This notebook follows a nanobody (VHH) as it is altered against an SsgA-family sporulation and cell division regulator from Streptomyces; the chain used may be one domain of it. Every structure and outcome here is computed, and no laboratory measurement stands behind any of them.

Target sequence: MSTPVDATFCYDVDDPFVVRAEFRPMHDSSVTWDLGRDLLDSGTKDTAGAGEVRVWPLLADRGDNSVFLRIGPPRASALFEIDLSGLRAWLRRTYLHVPRGSEADRIDWGALARRLLTDS

Starting binder: EVQLVESGGGLVQTGDSLRLSCAASGSSFSLMLTAWFRQAPGKQRELVARVHGLGITDYADFAKVRFTISRDTAKQTVYLQMSSLRPEDTAVYYCAVYYRKTAYWGQGTQVTVSS

Computed backbone of the complex, before any changes:
């Protein structure tokens, strides 16, 4: 069942592989999901999936194109509809900040490893 | 939260091959930067190899020829294939992931390479 809802996307350069999507099906409730940035980008062009996430575009006659996002286990998945051009523009801005293939350069594994040893 | 369990370590001889495994629960490897680290006695923990996104890999210089990192997202498992093992590869090998600004570590698996 497809439900048009308000959606907010957040991208944190310090969590560079992940897009956080917040969906608001009701006025006082929201659901937040972590989505792969590259998976979401691929899904704006052609069907893409990973695990319990499936993303695909639907081109409409009048150019108000959509992206559909299915999330969750087989018995309890939810389907969301997102504006295609809006999502593409937003993703493009994230790739201007953190180019594809450069994501790991933002993570100092050495610092994280040293911190863990200190905390133990 | 993410939990990691390493396996596949053991005692082997110089020249042998060994495959380490790391099983994850709590989230998908496709959302993570995943890495193998090792720590020899008296040394700091060092990166061996990492994999992220749709399968992009990177290796430490000492590992580029002899080791291969891979993952099977259907099994939520990351592997380190080690070939032509040498005594200097003796270490505890750790699987690590970076997710939501946090690093998660397994308990480690011992690899010992005898002459």
């Amino acid at each position: 069942m497809s439900t048009p809802v308000d959606a907010t996307f957040c991208y944190d350069v310090d969590d560079p592989f992940v897009v956080r999507a917040e969906f608001r099906p009701m006025h006082d409730s929201s659901v937040t999901w972590d989505l792969g940035r590259d998976l979401l980008d691929s899904g704006t062009k052609d069907t893409a999936g990973a695990g319990e996430v499936r993303v695909w575009p639907l081109l409409a006659d009048r150019g108000d194109n959509s992206v559909f996002l299915r999330i969750g286990p087989p018995r309890a998945s939810a389907l969301f509809e997102i504006d295609l051009s809006g999502l593409r523009a937003w993703l493009r801005r994230t790739y201007l900040h953190v180019p594809r293939g450069s994501e790991a350069d933002r993570i100092d594994w050495g610092a994280l490893a040293r911190r863990l040893l200190t905390d133990s | 939260e993410v939990q990691l369990v390493e396996s596949g370590g053991g005692l082997v001889q110089t020249g042998d091959s060994l495959r380490l495994s790391c099983a994850a629960s709590g989230s998908s490897f496709s959302l993570m930067l995943t890495a193998w680290f090792r720590q020899a006695p008296g040394k700091q923990r060092e990166l061996v190899a990492r994999v992220h996104g749709l399968g992009i890999t990177d290796y430490a210089d000492f590992a580029k020829v002899r080791f291969t990192i891979s993952r099977d997202t259907a099994k939520q498992t990351v592997y380190l294939q080690m070939s032509s093992l040498r005594p200097e590869d003796t270490a505890v090998y750790y699987c690590a992931v970076y997710y939501r600004k946090t690093a998660y570590w397994g308990q480690g698996t011992q690899v010992t390479v005898s002459s």

Residues are counted straight along each chain, not by an antibody numbering scheme. In the binder, CDR1 lies around residues 26 to 35, CDR2 around 50 to 58 and CDR3 around 98 to 104. The starting design has no dependable predicted placement on the target, so none of its contacts can be read. It serves as the first working design, and each trial is compared with whichever design holds that place.

### Trial 1: R100G and A103G

Both changes fall in CDR3. Arg100 gives up a long, positively charged side chain and Ala103 a small methyl group. What either touches beforehand is unknown.

Shown here is the binder carrying both glycines, which is predicted to underperform the working design. The model still finds no reliable placement, so contacts can't explain the result. Glycine does loosen a loop and removes side chains that could grip, which may contribute. The starting design stays.

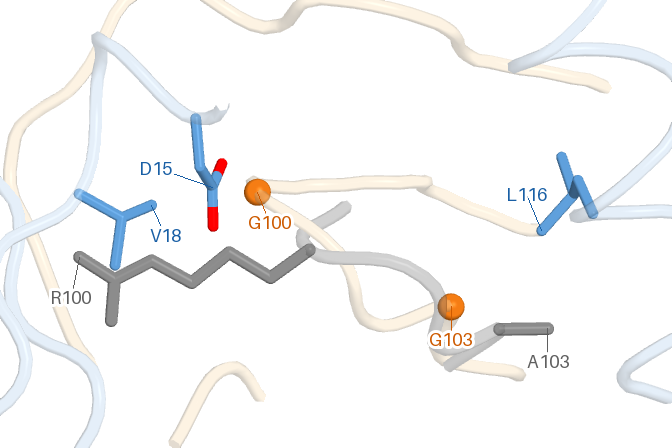
R100G and A103G, with the old binder laid onto the new pose, near target Asp15, Val18 and Leu116; old side chains are gray, new ones orange and target residues blue. The close-ups each come from a single predicted structure, whose polar contacts are dashed; the text goes by what most predictions agree on, which may be fewer bonds.

### Trial 2: S30D and H52Y

Ser30 in CDR1 becomes a negatively charged aspartate, and His52 in CDR2 becomes a larger aromatic, tyrosine. The old contacts are again unreadable.

In the event of S30D with H52Y, affinity for the target will probably increase by a wide margin. A settled pose now appears. Asp30 hydrogen-bonds to the backbone of target Gly36 and rests against Ala50; Tyr52 covers Phe17 and Ala104 and hydrogen-bonds to the backbone of Gly101. Both new side chains pair a polar group with close contact, a plausible reason for the gain, though their shares can't be separated. This is the new working design.

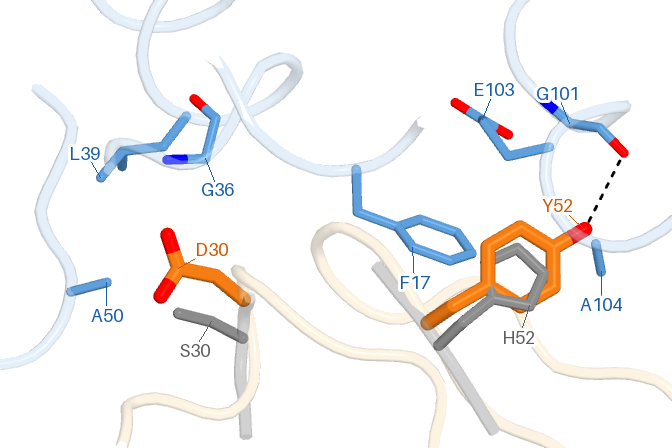
S30D and H52Y beside target Phe17, Gly36, Leu39, Ala50, Gly101, Glu103 and Ala104.

### Trial 3: L33I and G53R

Leu33 in CDR1 sits in a greasy pocket of target Phe17, Ala104, Ile107 and Trp109. Gly53 in CDR2 only grazes Phe17 and Asp38. The first change reshapes a hydrophobic side chain; the second adds bulk and positive charge.

With L33I and G53R, the binder is predicted to bind the target far less tightly. The pose is no longer dependable, so no new contacts can be named. A large arginine where glycine sat may be hard to accommodate, but the pair leaves the blame open. The working design stands.

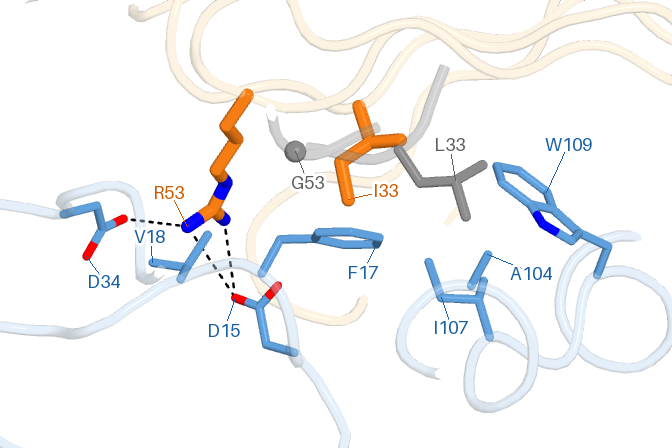
L33I and G53R near target Asp15, Phe17, Val18, Asp34, Ala104, Ile107 and Trp109.

### Trial 4: Y52H and I56V

Tyr52 covers target Phe17 and Ala104 and hydrogen-bonds to the Gly101 backbone. Ile56, also in CDR2, lightly meets Asp38, Arg100 and Gly101. Both side chains shrink.

Shown here is the binder with Y52H and I56V, which is predicted to fall short of the working design. His52 keeps only Phe17, and Val56 has no lasting contact. The likely reason is lost surface, along with the tyrosine's hydrogen bond. Neither change is kept.

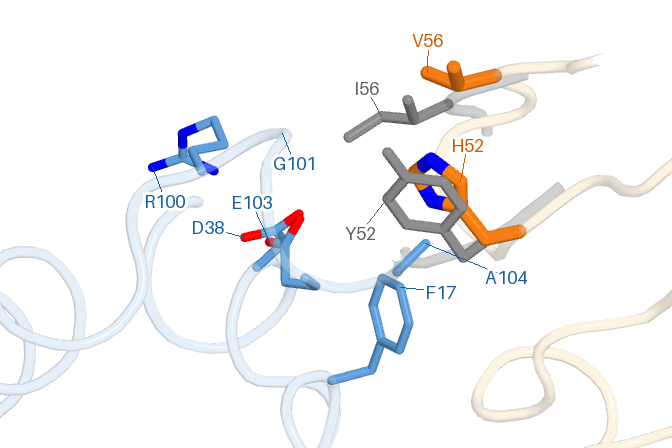
Y52H and I56V near target Phe17, Asp38, Arg100, Gly101, Glu103 and Ala104.

### Trial 5: D30A and L33Y

Asp30 holds the backbone of target Gly36 and touches Ala50; Leu33 fills the pocket around Phe17, Ala104, Ile107 and Trp109. One change strips out a charge, the other puts a bulky, polar-tipped ring into the pocket.

In the event of D30A with L33Y, affinity for the target will probably drop sharply. The model loses its firm placement. Alanine can't replace the aspartate's side-chain hydrogen bond, and tyrosine may crowd the pocket; which matters more is unresolved. The working design is unchanged.

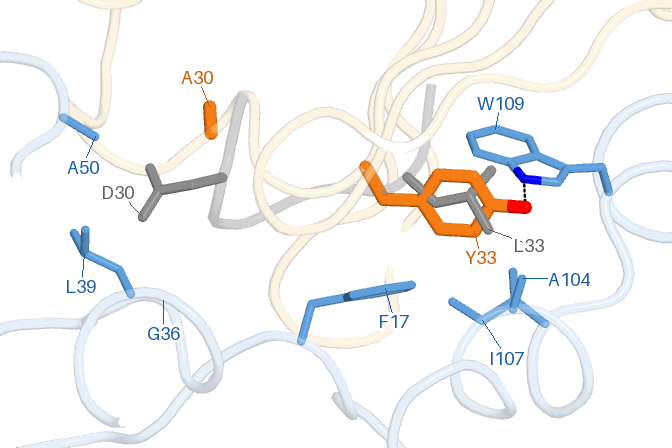
D30A and L33Y near target Phe17, Gly36, Leu39, Ala50, Ala104, Ile107 and Trp109.

### Trial 6: L33F and A35S

Leu33 again gives way to a ring, this time without a hydroxyl. Ala35, deeper in CDR1, lies against target Trp109 and becomes the more polar serine.

With L33F and A35S, the binder is predicted to bind the target less tightly. Phe33 keeps all four of leucine's contacts, but Ser35 hardly meets Trp109. Elsewhere, Arg50 loses its salt bridge with Asp105, and Tyr52 loses Ala104 and its hydrogen bond to Gly101. Extra bulk at 33 may disturb these neighbors. Both changes are dropped.

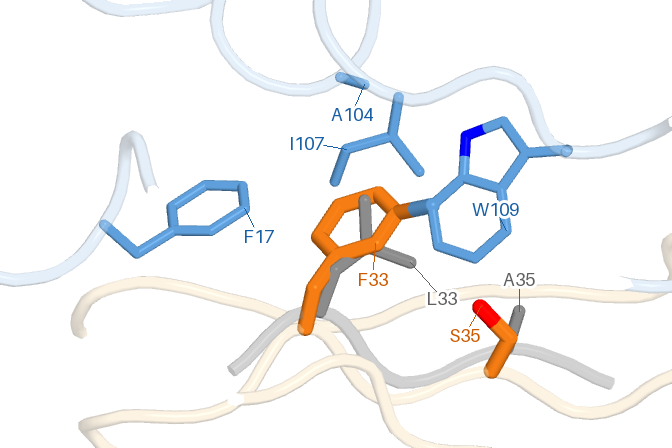
L33F and A35S near target Phe17, Ala104, Ile107 and Trp109.

### Trial 7: L33A and Y98F

Now Leu33 shrinks to alanine. Tyr98 in CDR3, which touches target Ile107 and Leu112 and hydrogen-bonds to the Asp14 backbone, loses its hydroxyl.

Shown here is the binder carrying L33A and Y98F, which is predicted to outperform the working design. Ala33 keeps Phe17 and Trp109. Phe98 gives up the hydrogen bond but now meets Phe17, Ile107, Trp109 and Leu112, and Tyr52 adds Glu103. A purely hydrophobic ring probably suits this greasy surface. The pair becomes the working design.

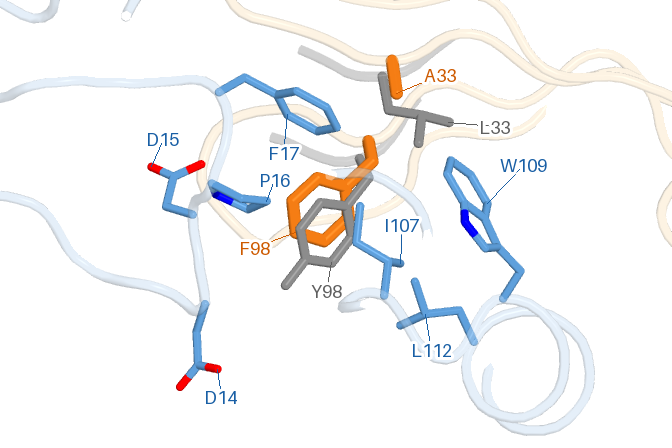
L33A and Y98F near target Asp14, Asp15, Pro16, Phe17, Ile107, Trp109 and Leu112.

### Trial 8: Y52F and R100L

Tyr52 touches target Phe17, Gly101, Glu103 and Ala104 and hydrogen-bonds to the Gly101 backbone. Arg100 in CDR3 forms a salt bridge with Asp34, despite lying near the like-charged Arg20. The changes remove a hydroxyl and a charge.

In the event of Y52F with R100L, affinity for the target will probably fall a long way. No trustworthy pose remains. Phenylalanine can't make the tyrosine's hydrogen bond, and leucine can't pair with Asp34; either loss could matter. The working design holds.

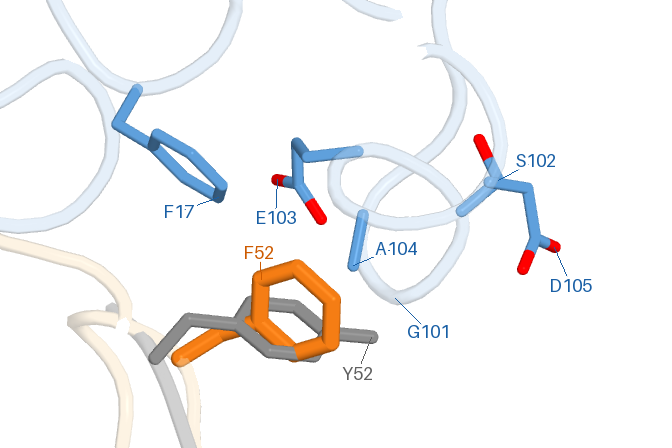
Y52F, laid onto the earlier design's pose, near target Phe17, Gly101, Ser102, Glu103, Ala104 and Asp105.

### Trial 9: L31F and R100S

Leu31 in CDR1 lies on target Val18 and Leu35 and becomes a larger ring. Arg100, paired with Asp34, becomes a short, neutral serine.

With L31F and R100S, the binder is predicted to bind the target much less tightly. The whole pose shifts. Phe31 moves onto Asp34, Leu35 and Gly36, Ser100 hydrogen-bonds through its own backbone to Asp15, and Tyr99 takes up Asp34. Meanwhile Ala33 loses Trp109, and Arg50 loses Ala104 and Asp105. The new contacts seem not to repay the lost ones. Nothing carries forward.

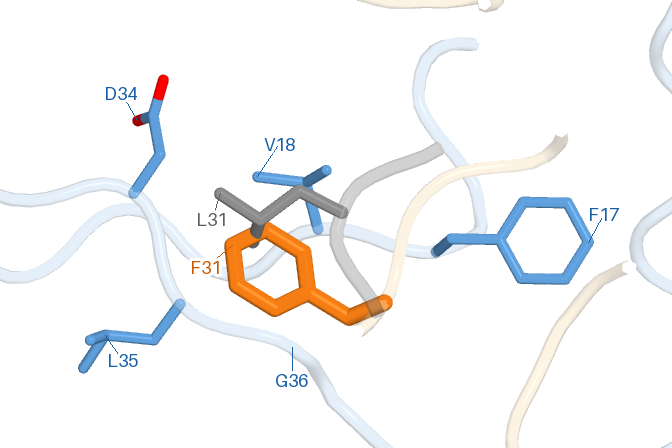
L31F near target Phe17, Val18, Asp34, Leu35 and Gly36.

### Trial 10: R50H and F98V

Arg50 in CDR2 touches target Ala104 and Trp109, hydrogen-bonds to the Ala104 backbone and forms a salt bridge with Asp105. Phe98 covers Phe17, Ile107, Trp109 and Leu112. Both positions get smaller side chains.

Shown here is the binder with R50H and F98V, which is predicted to do worse than the working design. His50 keeps Trp109, with a hydrogen bond, but loses Ala104 and Asp105. Val98 loses Phe17 and Leu112. Shorter reach at both positions is the probable cause. The working design remains.

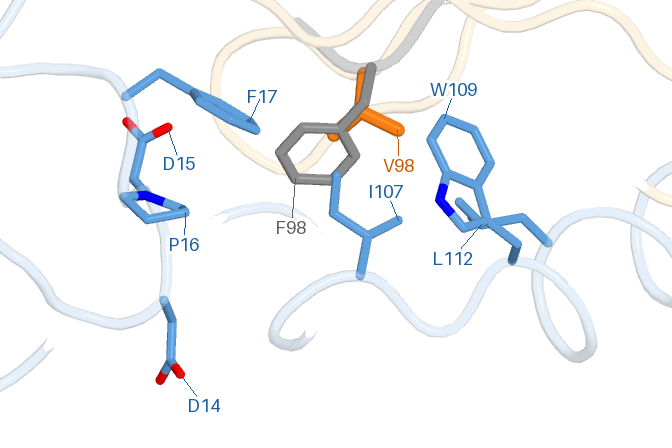
F98V near target Asp14, Asp15, Pro16, Phe17, Ile107, Trp109 and Leu112.

### Trial 11: G55D and F98Y

Gly55 in CDR2 has no steady contact with the target, and it becomes a charged aspartate. Phe98 regains the hydroxyl of tyrosine.

In the event of G55D with F98Y, affinity for the target will probably decrease. Asp55 still touches nothing steadily. Tyr98 recovers its hydrogen bond to the Asp14 backbone but leaves Phe17. Tyr99 and Arg100 gain contacts, while Arg50 loses Ala104 and Asp105, and Tyr52 its bond to Gly101. One extra hydrogen bond probably doesn't offset those losses. Phe98 and Gly55 stay.

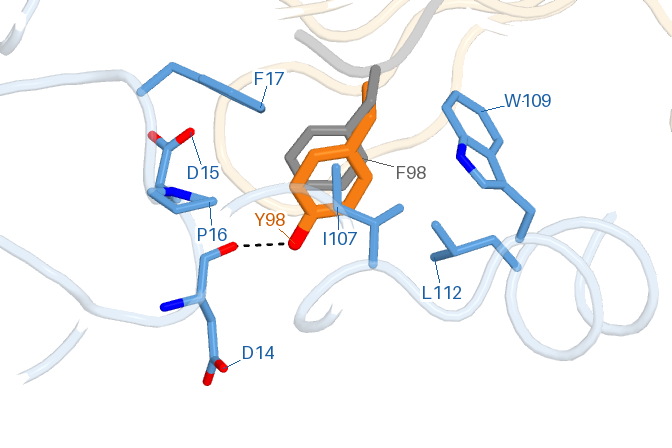
F98Y near target Asp14, Asp15, Pro16, Phe17, Ile107, Trp109 and Leu112.

### Trial 12: I56L and F98M

Ile56 rests on target Gly101 and changes to its isomer, leucine. Phe98 is swapped for methionine, hydrophobic but not aromatic.

With I56L and F98M, the binder is predicted to bind the target far less tightly. Leu56 only skims Gly101, and Met98 keeps Ile107 and Leu112 but not Phe17 or Trp109. Tyr52 loses Glu103 and Lys101 loses Asp15, while Tyr99 gains a hydrogen bond to Asp34. Losing the ring's contact with two aromatic residues is a likely factor. Both changes are set aside.

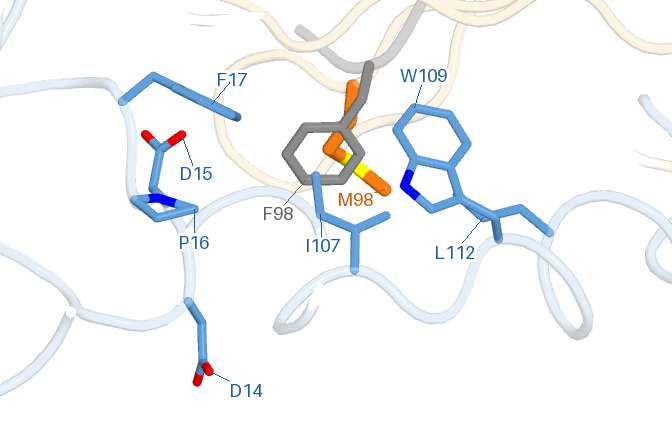
F98M near target Asp14, Asp15, Pro16, Phe17, Ile107, Trp109 and Leu112.

### Trial 13: R50Y and Y52S

Arg50 still engages target Ala104, Trp109 and Asp105, and Tyr52 still spans Phe17, Gly101, Glu103 and Ala104. The first trades its charge for a ring; the second trades its ring for a small hydroxyl.

Shown here is the binder with R50Y and Y52S, which is predicted to trail the working design badly. No firm placement survives. Serine is too small to cover what tyrosine covers, and Tyr50 can't form arginine's salt bridge, so both may contribute. The working design continues.

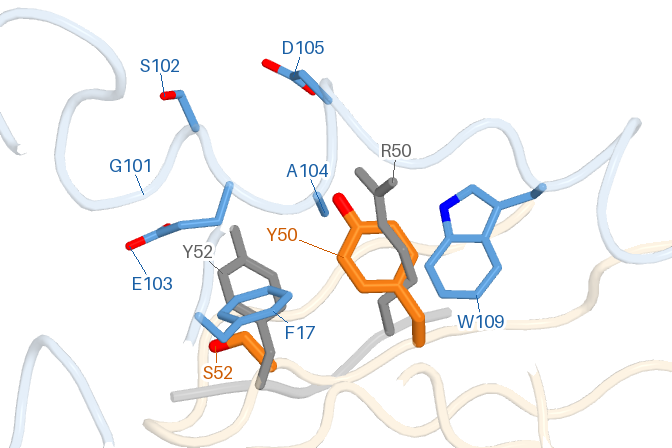
R50Y and Y52S near target Phe17, Gly101, Ser102, Glu103, Ala104, Asp105 and Trp109.

### Trial 14: L31A and A103L

Leu31, on target Val18 and Leu35, is cut back to alanine. Ala103 in CDR3, which touches Leu112, grows into leucine.

In the event of L31A with A103L, affinity for the target will probably increase. Ala31 sits on Asp34 and Leu35, and Leu103 reaches Trp109 as well as Leu112. Ser28 gains a hydrogen bond to the Asp34 backbone, and Tyr99 one to Asp34, though Arg50 loses its salt bridge with Asp105. The larger hydrophobic surface at 103 is a plausible contributor. Both changes enter the working design.

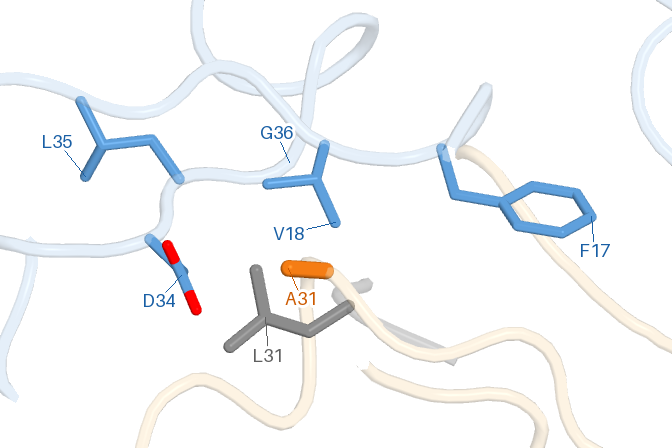
L31A near target Phe17, Val18, Asp34, Leu35 and Gly36.

### Trial 15: Y52K and I56L

Tyr52, with its broad contacts and its bond to the target's Gly101 backbone, becomes a flexible, positively charged lysine. Ile56, on Gly101, becomes leucine again.

With Y52K and I56L, the binder is predicted to bind the target far less tightly. Lys52 forms a salt bridge with Asp105 and stays on Ala104, with a backbone-to-backbone hydrogen bond there, and Arg50 regains Asp105. But Phe17, Gly101 and Glu103 are lost at position 52, Leu56 barely meets Gly101, and Phe98 leaves Phe17. The added charge pairing probably can't replace the aromatic contact. The working design is kept.

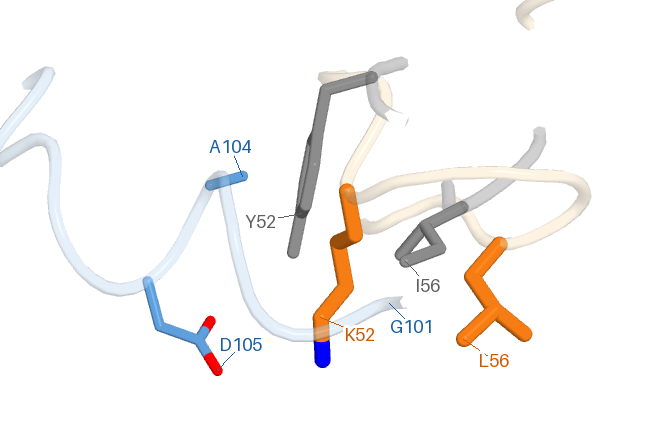
Y52K and I56L, with the old binder laid onto the new pose, near target Gly101, Ala104 and Asp105.

### Trial 16: I56R and L103H

Ile56 on target Gly101 becomes a long, charged arginine. Leu103, on Trp109 and Leu112, becomes the more polar histidine.

Shown here is the binder carrying I56R and L103H, which is predicted to fall far behind the working design. Arg56 forms a salt bridge with target Glu103 but also lies near the like-charged target Arg100. His103 loses Trp109, and Tyr52 loses Glu103 and its bond to Gly101. Lost hydrophobic contact and charge repulsion are both possible reasons. The two changes are rejected.

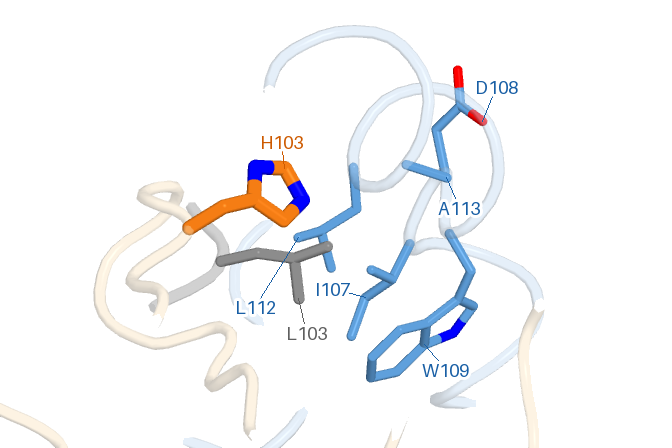
L103H near target Ile107, Asp108, Trp109, Leu112 and Ala113.

### The best design

The overall best is the design from trial 14, carrying S30D, H52Y, L33A, Y98F, L31A and A103L. It is predicted to be far better than the start, with a confidently modelled interface.

Final binder: EVQLVESGGGLVQTGDSLRLSCAASGSSFDAMATAWFRQAPGKQRELVARVYGLGITDYADFAKVRFTISRDTAKQTVYLQMSSLRPEDTAVYYCAVFYRKTLYWGQGTQVTVSS

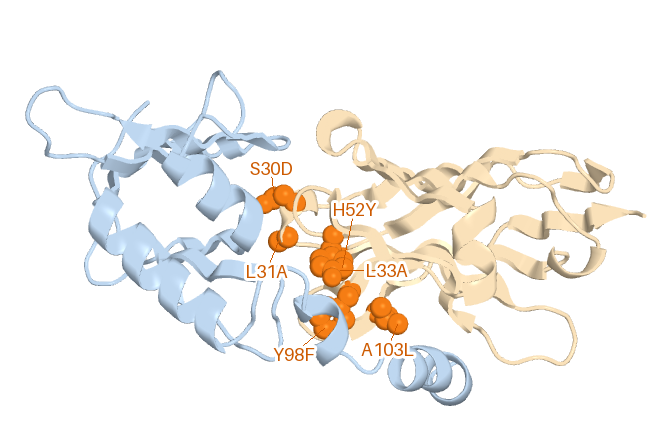
The whole final complex, with the target pale blue, the binder pale orange and the side chains that differ from the start as orange spheres.

### What this target wants from a binder

The predictions favor a binder that covers a greasy patch, target Phe17, Ile107, Trp109 and Leu112, and anchors its edges with polar contacts. Every change was tried in a pair, so these lessons are leanings, not proofs.

Position 98 favors phenylalanine: tyrosine, valine and methionine all fare worse. Position 103 favors leucine, which meets Trp109 and Leu112. Position 33 favors alanine over leucine, and the larger rings do poorly there. Position 31 also does well as alanine.

Position 52 wants tyrosine, for both its ring and its hydrogen bond to the Gly101 backbone; histidine, phenylalanine, serine and lysine all lose. Position 30 favors aspartate, which holds the Gly36 backbone. Isoleucine at 56 outlasts valine, leucine and arginine.

Charge helps where it has a partner. Arg100 pairs with target Asp34, and its replacements lose each time. Arg50 also resists replacement, yet its salt bridge with Asp105 is absent from the best design, so that bond doesn't look essential. Lys101 pairs with Asp12 but is untested.

What to avoid, on this evidence, is bulk at position 33, a shortened or non-aromatic side chain at 52 or 98, and new charge at 52 or 56 bought at the expense of close contact.